Nanobody designs against ribonuclease P protein component 1

The starting design was a 123-residue nanobody with no well-defined position on its target, ribonuclease P protein component 1, a subunit of the enzyme that trims precursor tRNAs. All structures and outcomes here come from prediction, and no affinity was measured.

Target sequence: MITPQNILRHELTGLDVRVEQAQNQYLNGISGLVVRETRHMVFVKTGTGVKKVAKKGVIFRFTLPSGKRVDVTGAVLDMAPEKRINMRIKR

Starting nanobody: QVQLVESGGGLVQAGGSLRLSCAASGATVSDLSMTWFRQAPGKEREFVAAVHIFVDITTYLPSVKGRFTISRDNAKNTVYLQMSSLKPEDTAVYYCGGNNYPGIVTVDLYDYWGQGTQVTVSS

Residues are numbered sequentially along each chain, rather than by an antibody scheme. Replacements were always in the nanobody, and each design was compared with the baseline, the best design up to that point.

The first design made G103L in CDR3, where the glycine had no contacts that could be assigned. The modelled interaction got weaker. The nanobody still had no settled position, so any cost of the added bulk could not be traced to a target residue.

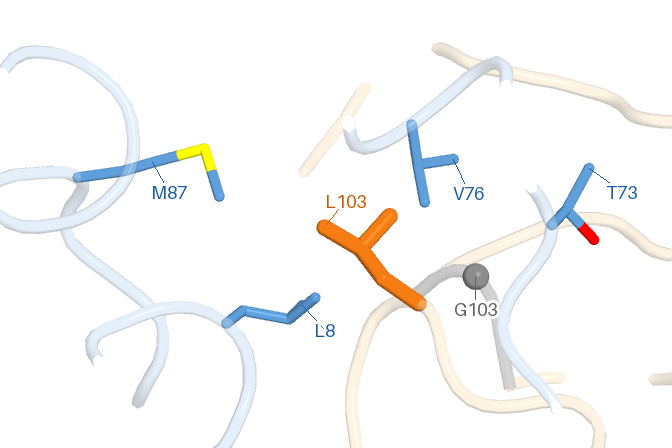
G103L near target Leu8, Thr73, Val76 and Met87, with the old side chain gray, the new one orange and the target's residues blue. Dashes in these pictures mark polar contacts in a single prediction; the text counts only contacts that most of the models share.

D31Y in CDR1 was paired with V55L in CDR2, both at sites without known partners. The prediction stayed about level. Trading a charge for a ring and lengthening a hydrophobic side chain left the placement uncertain.

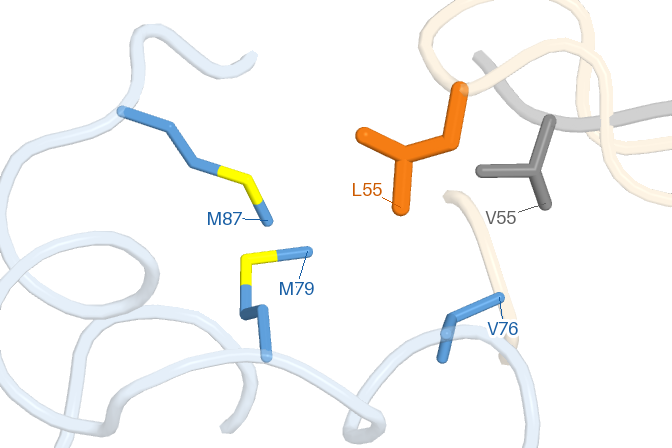
V55L with target Val76, Met79 and Met87.

V55T and G103P changed two residues whose contacts were likewise undefined. The result was a predicted loss, again without a reliable pose. Proline may have restricted CDR3, but the more polar residue at 55 could equally have been responsible.

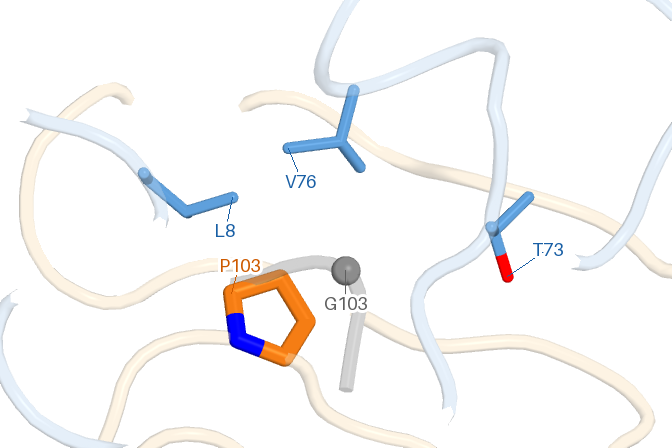
G103P with target Leu8, Thr73 and Val76.

G103F put an aromatic ring on the same unplaced glycine. This weakened the modelled interaction, and the pose remained unresolved. Together with the leucine result, it suggested that position 103 needed to stay small or flexible.

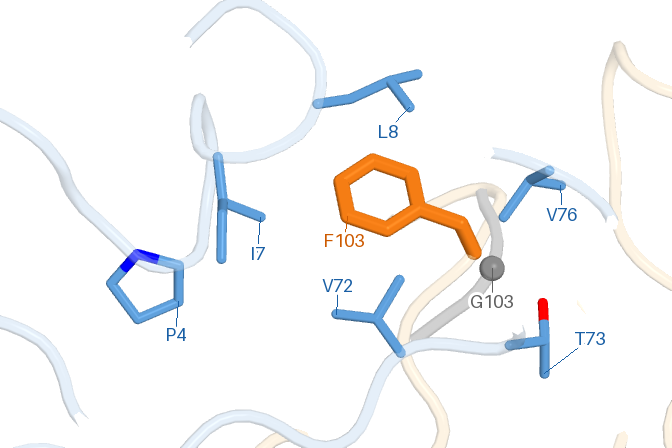
G103F with target Pro4, Ile7, Leu8, Val72, Thr73 and Val76.

D31N removed the CDR1 charge while I104F enlarged a CDR3 residue, neither having an established contact. A predicted loss followed. With no dependable structure, the two effects could not be separated.

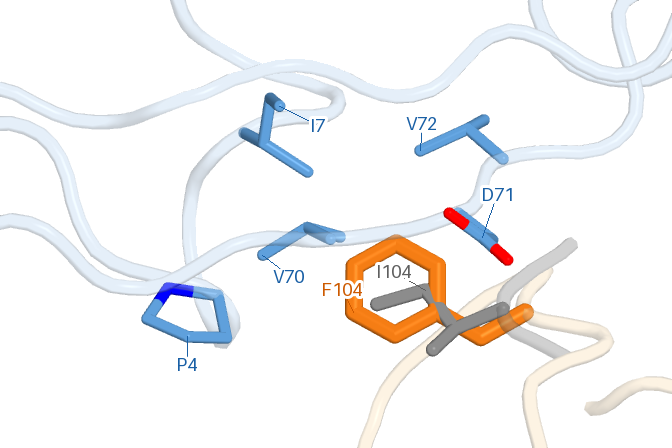
I104F with target Pro4, Ile7, Val70, Asp71 and Val72.

D31Y was then combined with V105M, at a CDR3 valine also lacking an assigned partner. The modelled interaction was essentially unchanged, and the nanobody again found no definite seat.

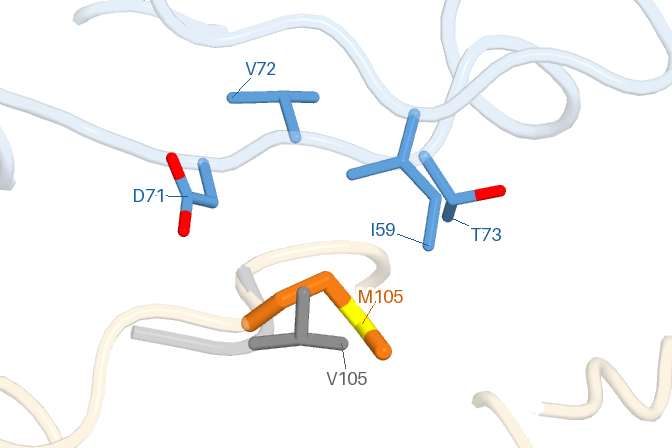
V105M with target Ile59, Asp71, Val72 and Thr73.

H52Y and F54G altered two CDR2 residues with no identifiable contacts. The predicted gain was large, and this design became the baseline. A defined pose emerged, with Tyr52 against target Thr73 and Gly54 making no consistent contact. Tyrosine may have supplied a better packing surface, or removing phenylalanine may have let the loop settle; the pair did not distinguish these.

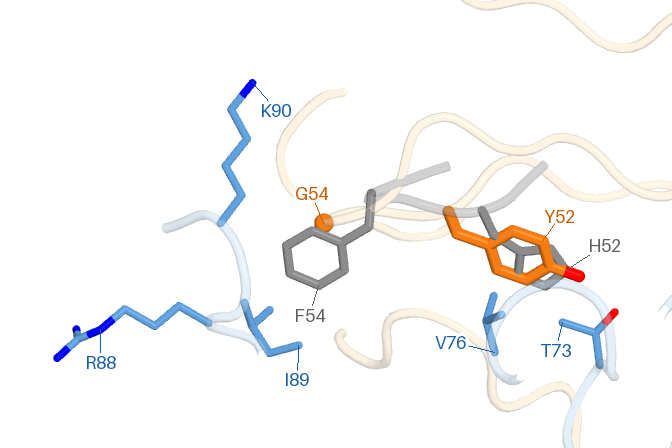
H52Y and F54G with target Thr73, Val76, Arg88, Ile89 and Lys90.

Y52F took the hydroxyl off the ring that lay against target Thr73. The modelled interaction became weaker. Phe52 touched both Thr73 and Val76, and nanobody Thr59 and Val105 also reached Thr73, so the contacts did not explain the loss. The hydroxyl apparently mattered, perhaps because it suited the polar threonine nearby.

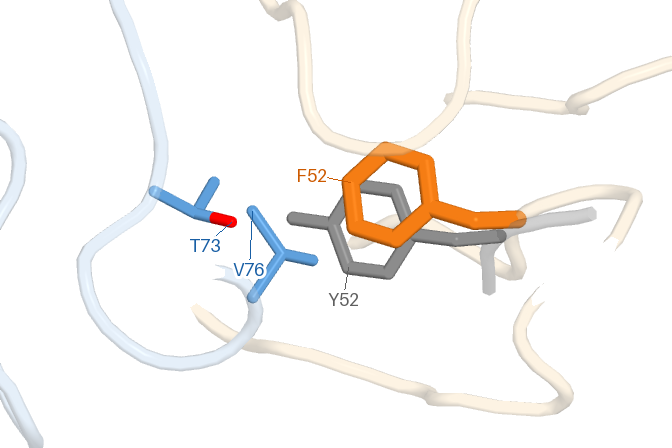
Y52F with target Thr73 and Val76.

P102L replaced a CDR3 proline resting on target Leu8 and Ile89. There was no appreciable predicted change, and the baseline stood. Leucine kept Leu8 and exchanged Ile89 for Val76, plausibly an even trade of hydrophobic contacts.

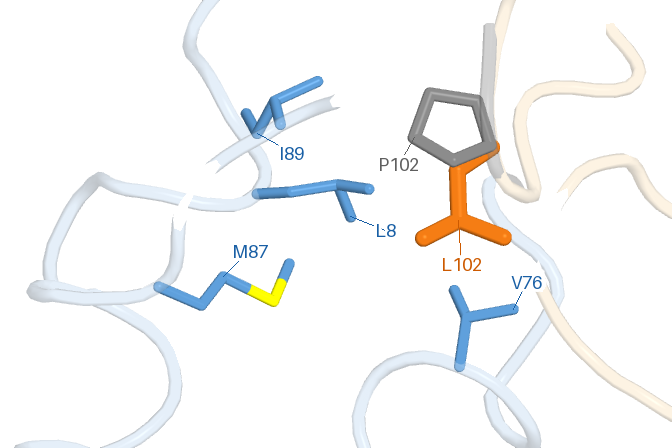
P102L with target Leu8, Val76, Met87 and Ile89.

G54N and I57L came together in CDR2, where Gly54 had no regular partner and Ile57 sat on the target's helical Ala75 and Val76. The modelled interaction got much weaker. The pose became uncertain, possibly because the loop needed glycine's flexibility or the helix needed isoleucine's shape.

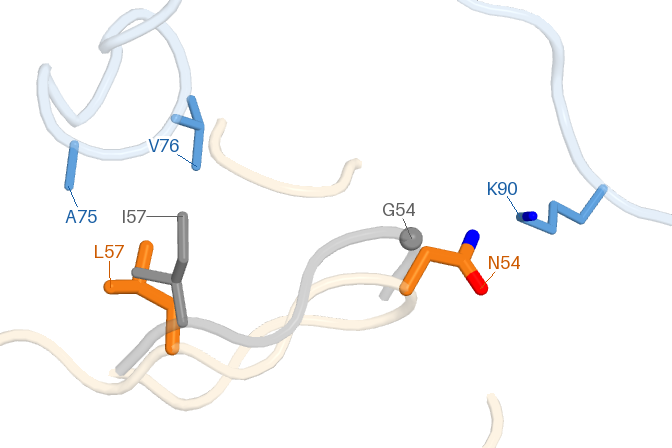
I57L and G54N with target Ala75, Val76 and Lys90.

Y52V and Y101Q removed two rings, one against target Thr73 and the other, in CDR3, both touching and hydrogen bonding to target Gln5. This brought a large predicted loss and no reliable placement. Losing broad aromatic surfaces from two loops at once was a likely cause.

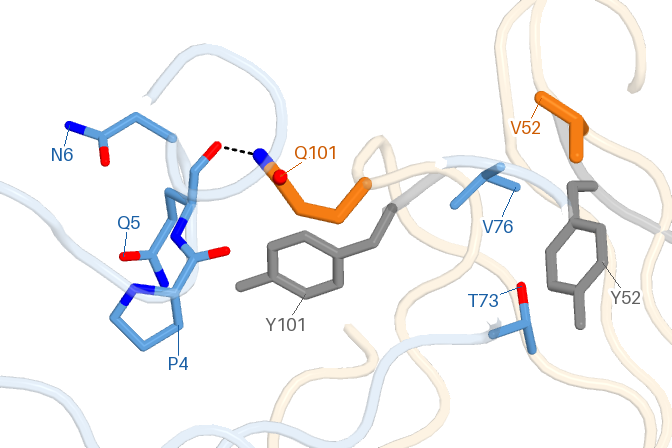
Y101Q and Y52V with target Pro4, Gln5, Asn6, Thr73 and Val76.

Y52N and G54Y moved the tyrosine from its site on target Thr73 to the uncontacted position 54. The outcome was a predicted loss. Asn52 only grazed Val76, while Tyr54 lay against Ile89 and Lys90 and hydrogen bonded to the Lys90 backbone. Nanobody Thr59, Gly103 and Val105 picked up target Thr73, and Val105 left target Ile59. These new contacts apparently did not compensate for giving up the ring at 52, the glycine at 54, or both.

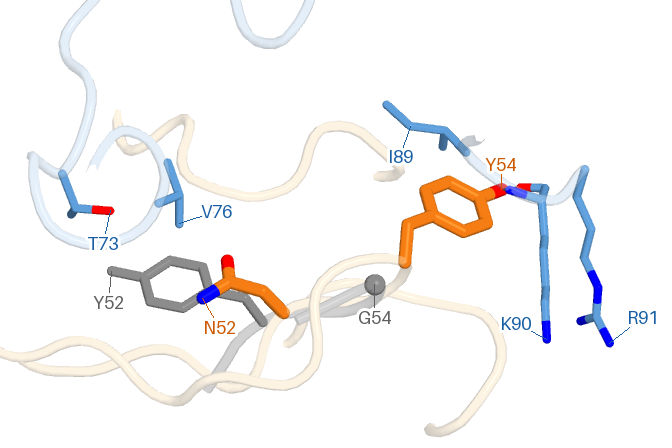
G54Y and Y52N with target Thr73, Val76, Ile89, Lys90 and Arg91.

N100H changed a CDR3 asparagine that had no persistent contact with the target. The modelled interaction got stronger, and His100 was carried forward. It made no persistent contact either, so the gain had no direct explanation, although an effect on loop shape was possible.

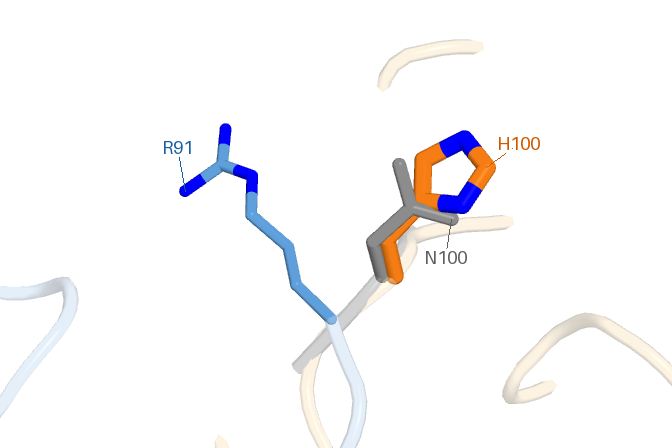
N100H with target Arg91.

Y101K and T106S replaced the tyrosine bonded to target Gln5 and a threonine bonded to the backbone of target Asp71. The predicted loss was large. Lys101 touched Gln5 without the hydrogen bond, while Ser106 kept its bond and also lay against Asp71. Nanobody Ile104 lost target Pro4, although Tyr52 gained Val76 and Asp108 formed a salt bridge with Lys68. Since serine preserved its bond, the missing ring at 101 was the likelier, though unproven, cause.

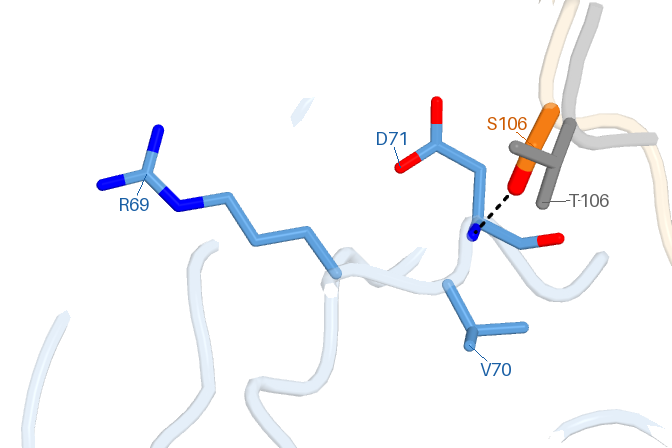
T106S with target Arg69, Val70 and Asp71.

Y101F removed the hydroxyl from the tyrosine bonded to target Gln5, and L109G removed a CDR3 side chain resting on target Pro4. The modelled interaction became much stronger, making this the baseline. Phe101 covered both Pro4 and Gln5, while Gly109 had no lasting contact. The pose shifted: framework Phe47 gained a backbone hydrogen bond to target Gln21 and contact with Thr73, framework Leu61 and Pro62 left Gln21, and Tyr52 hydrogen bonded to Thr73 instead of packing against it. Removing leucine may have made room for the ring at Pro4, but neither replacement was tested alone.

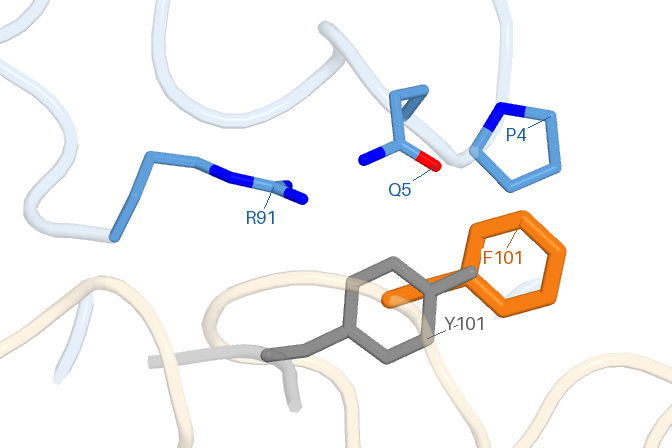
Y101F with target Pro4, Gln5 and Arg91.

V107S made a polar site of a CDR3 valine that touched target Pro4 and Val70. It gave a predicted loss. Serine kept Pro4 but lost Val70, and a new hydrogen bond from nanobody Asp108 to the target's Arg69 backbone did not make up for it. This patch probably needed a nonpolar side chain.

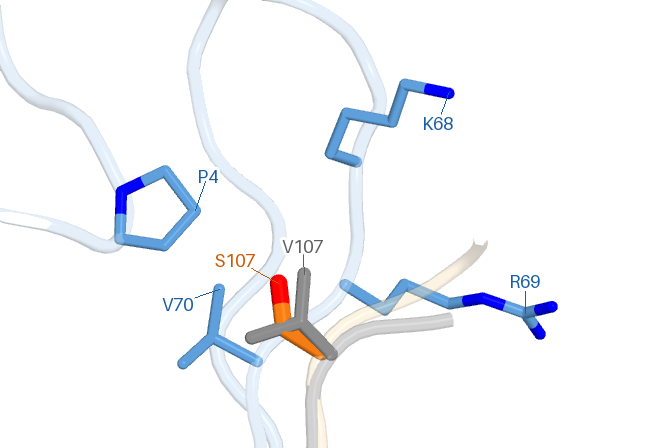
V107S with target Pro4, Lys68, Arg69 and Val70.

G54Y and V105P changed two residues that made main-chain hydrogen bonds, Gly54 with target Lys90 and Val105 with target Asp71; the valine also lay against Asp71 and Val72. The modelled interaction weakened sharply, and no dependable pose remained. Proline lacks an amide hydrogen and could have broken the pairing with the target strand, while tyrosine may have distorted CDR2.

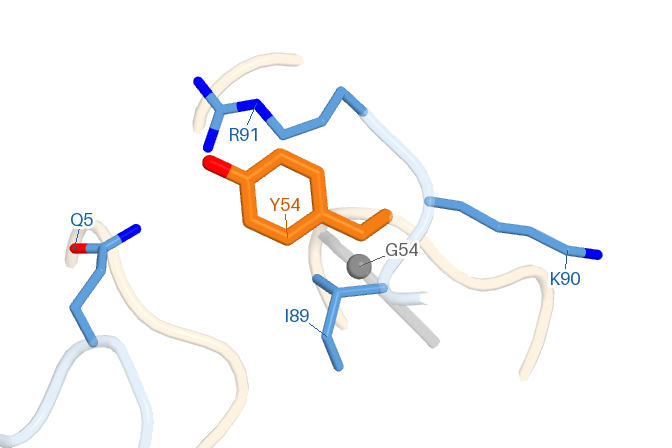
G54Y, with the variant laid onto the earlier design's pose, beside target Gln5, Ile89, Lys90 and Arg91.

I57W and G103L enlarged the isoleucine on target Ala75 and Val76 and the glycine that just brushed target Leu8, Val72 and Val76. A large predicted loss resulted, with the placement no longer defined. Crowding around Val76 was plausible and fitted the earlier losses at 103, though the tryptophan's share was unknown.

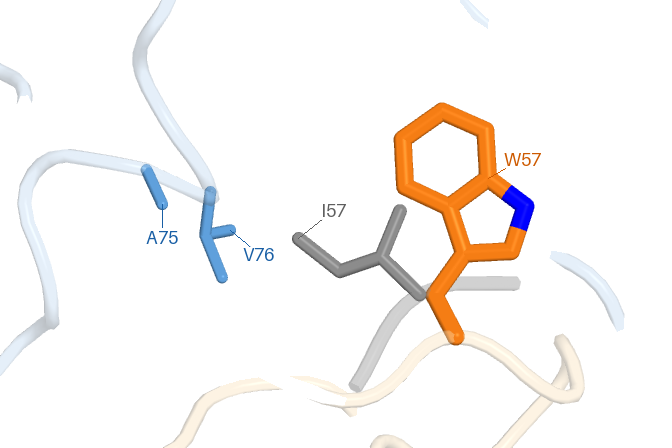
I57W, with the variant laid onto the earlier design's pose, beside target Ala75 and Val76.

P102L and Y110G replaced the proline on target Ile89 and a CDR3 tyrosine that lay along target Lys68 and hydrogen bonded to it. The modelled interaction got far weaker. Leu102 met Val76, Gly110 held no contact, and the pose moved. Nanobody Phe47 lost target Gln21, Ile59 and Thr73, while Tyr52 settled against the latter two and Gly103 formed a backbone bond with Thr73. Because P102L had been neutral alone, suspicion fell on the loss of Tyr110, although that test had used a different baseline.

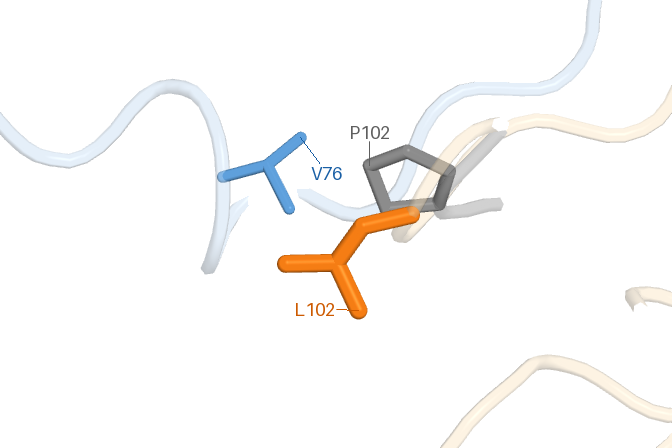
P102L, with the old binder laid onto the new pose, beside target Val76.

The best design overall carried H52Y, F54G, N100H, Y101F and L109G. It showed a large predicted gain over the start and a confidently modelled interface.

Final nanobody: QVQLVESGGGLVQAGGSLRLSCAASGATVSDLSMTWFRQAPGKEREFVAAVYIGVDITTYLPSVKGRFTISRDNAKNTVYLQMSSLKPEDTAVYYCGGNHFPGIVTVDGYDYWGQGTQVTVSS

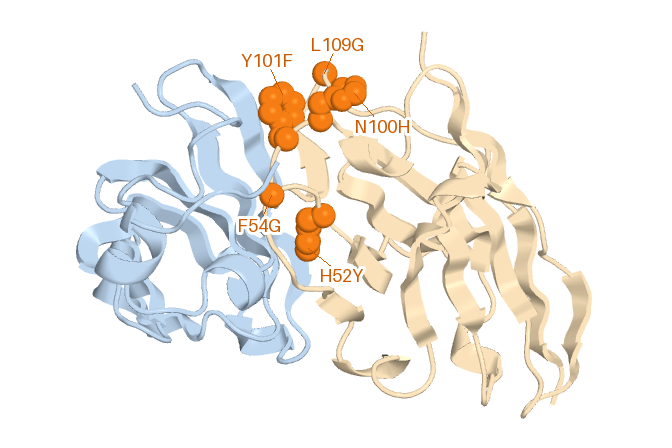
The whole final complex, target pale blue and nanobody pale orange, with side chains that differ from the start as orange spheres.

For this target, the predictions favor a CDR3 running along the strand from Lys68 to Thr73, with nanobody Val105, Thr106 and Asp108 making backbone hydrogen bonds to target Asp71 and Arg69. Nonpolar side chains suit the adjoining surface: Ile104 and Val107 on target Val70, Pro102 on Ile89, and an aromatic ring at 101 over Pro4 and Gln5, best seen as phenylalanine alongside Gly109. The target's basic residues take acidic or polar partners, with nanobody Asp108 at Arg69, Asp56 at Lys90 and Tyr110 at Lys68. In CDR2, the models favor Tyr52 with its hydroxyl at target Thr73, Gly54 against the Lys90 backbone, and Ile57 on Ala75 and Val76. Nanobody Phe47, Thr59 and Pro62 complete the interface around target Gln21, Gln23, Ile59 and Thr73, and His100 is preferred for reasons the contacts do not show.

The clearest things to avoid, by these predictions, are bulk at 103, serine at 107 and loss of the hydroxyl at 52. Paired replacements also argue, less directly, against side chains at 54, reshaping Ile57, proline at 105, and removing the rings at 101 or 110.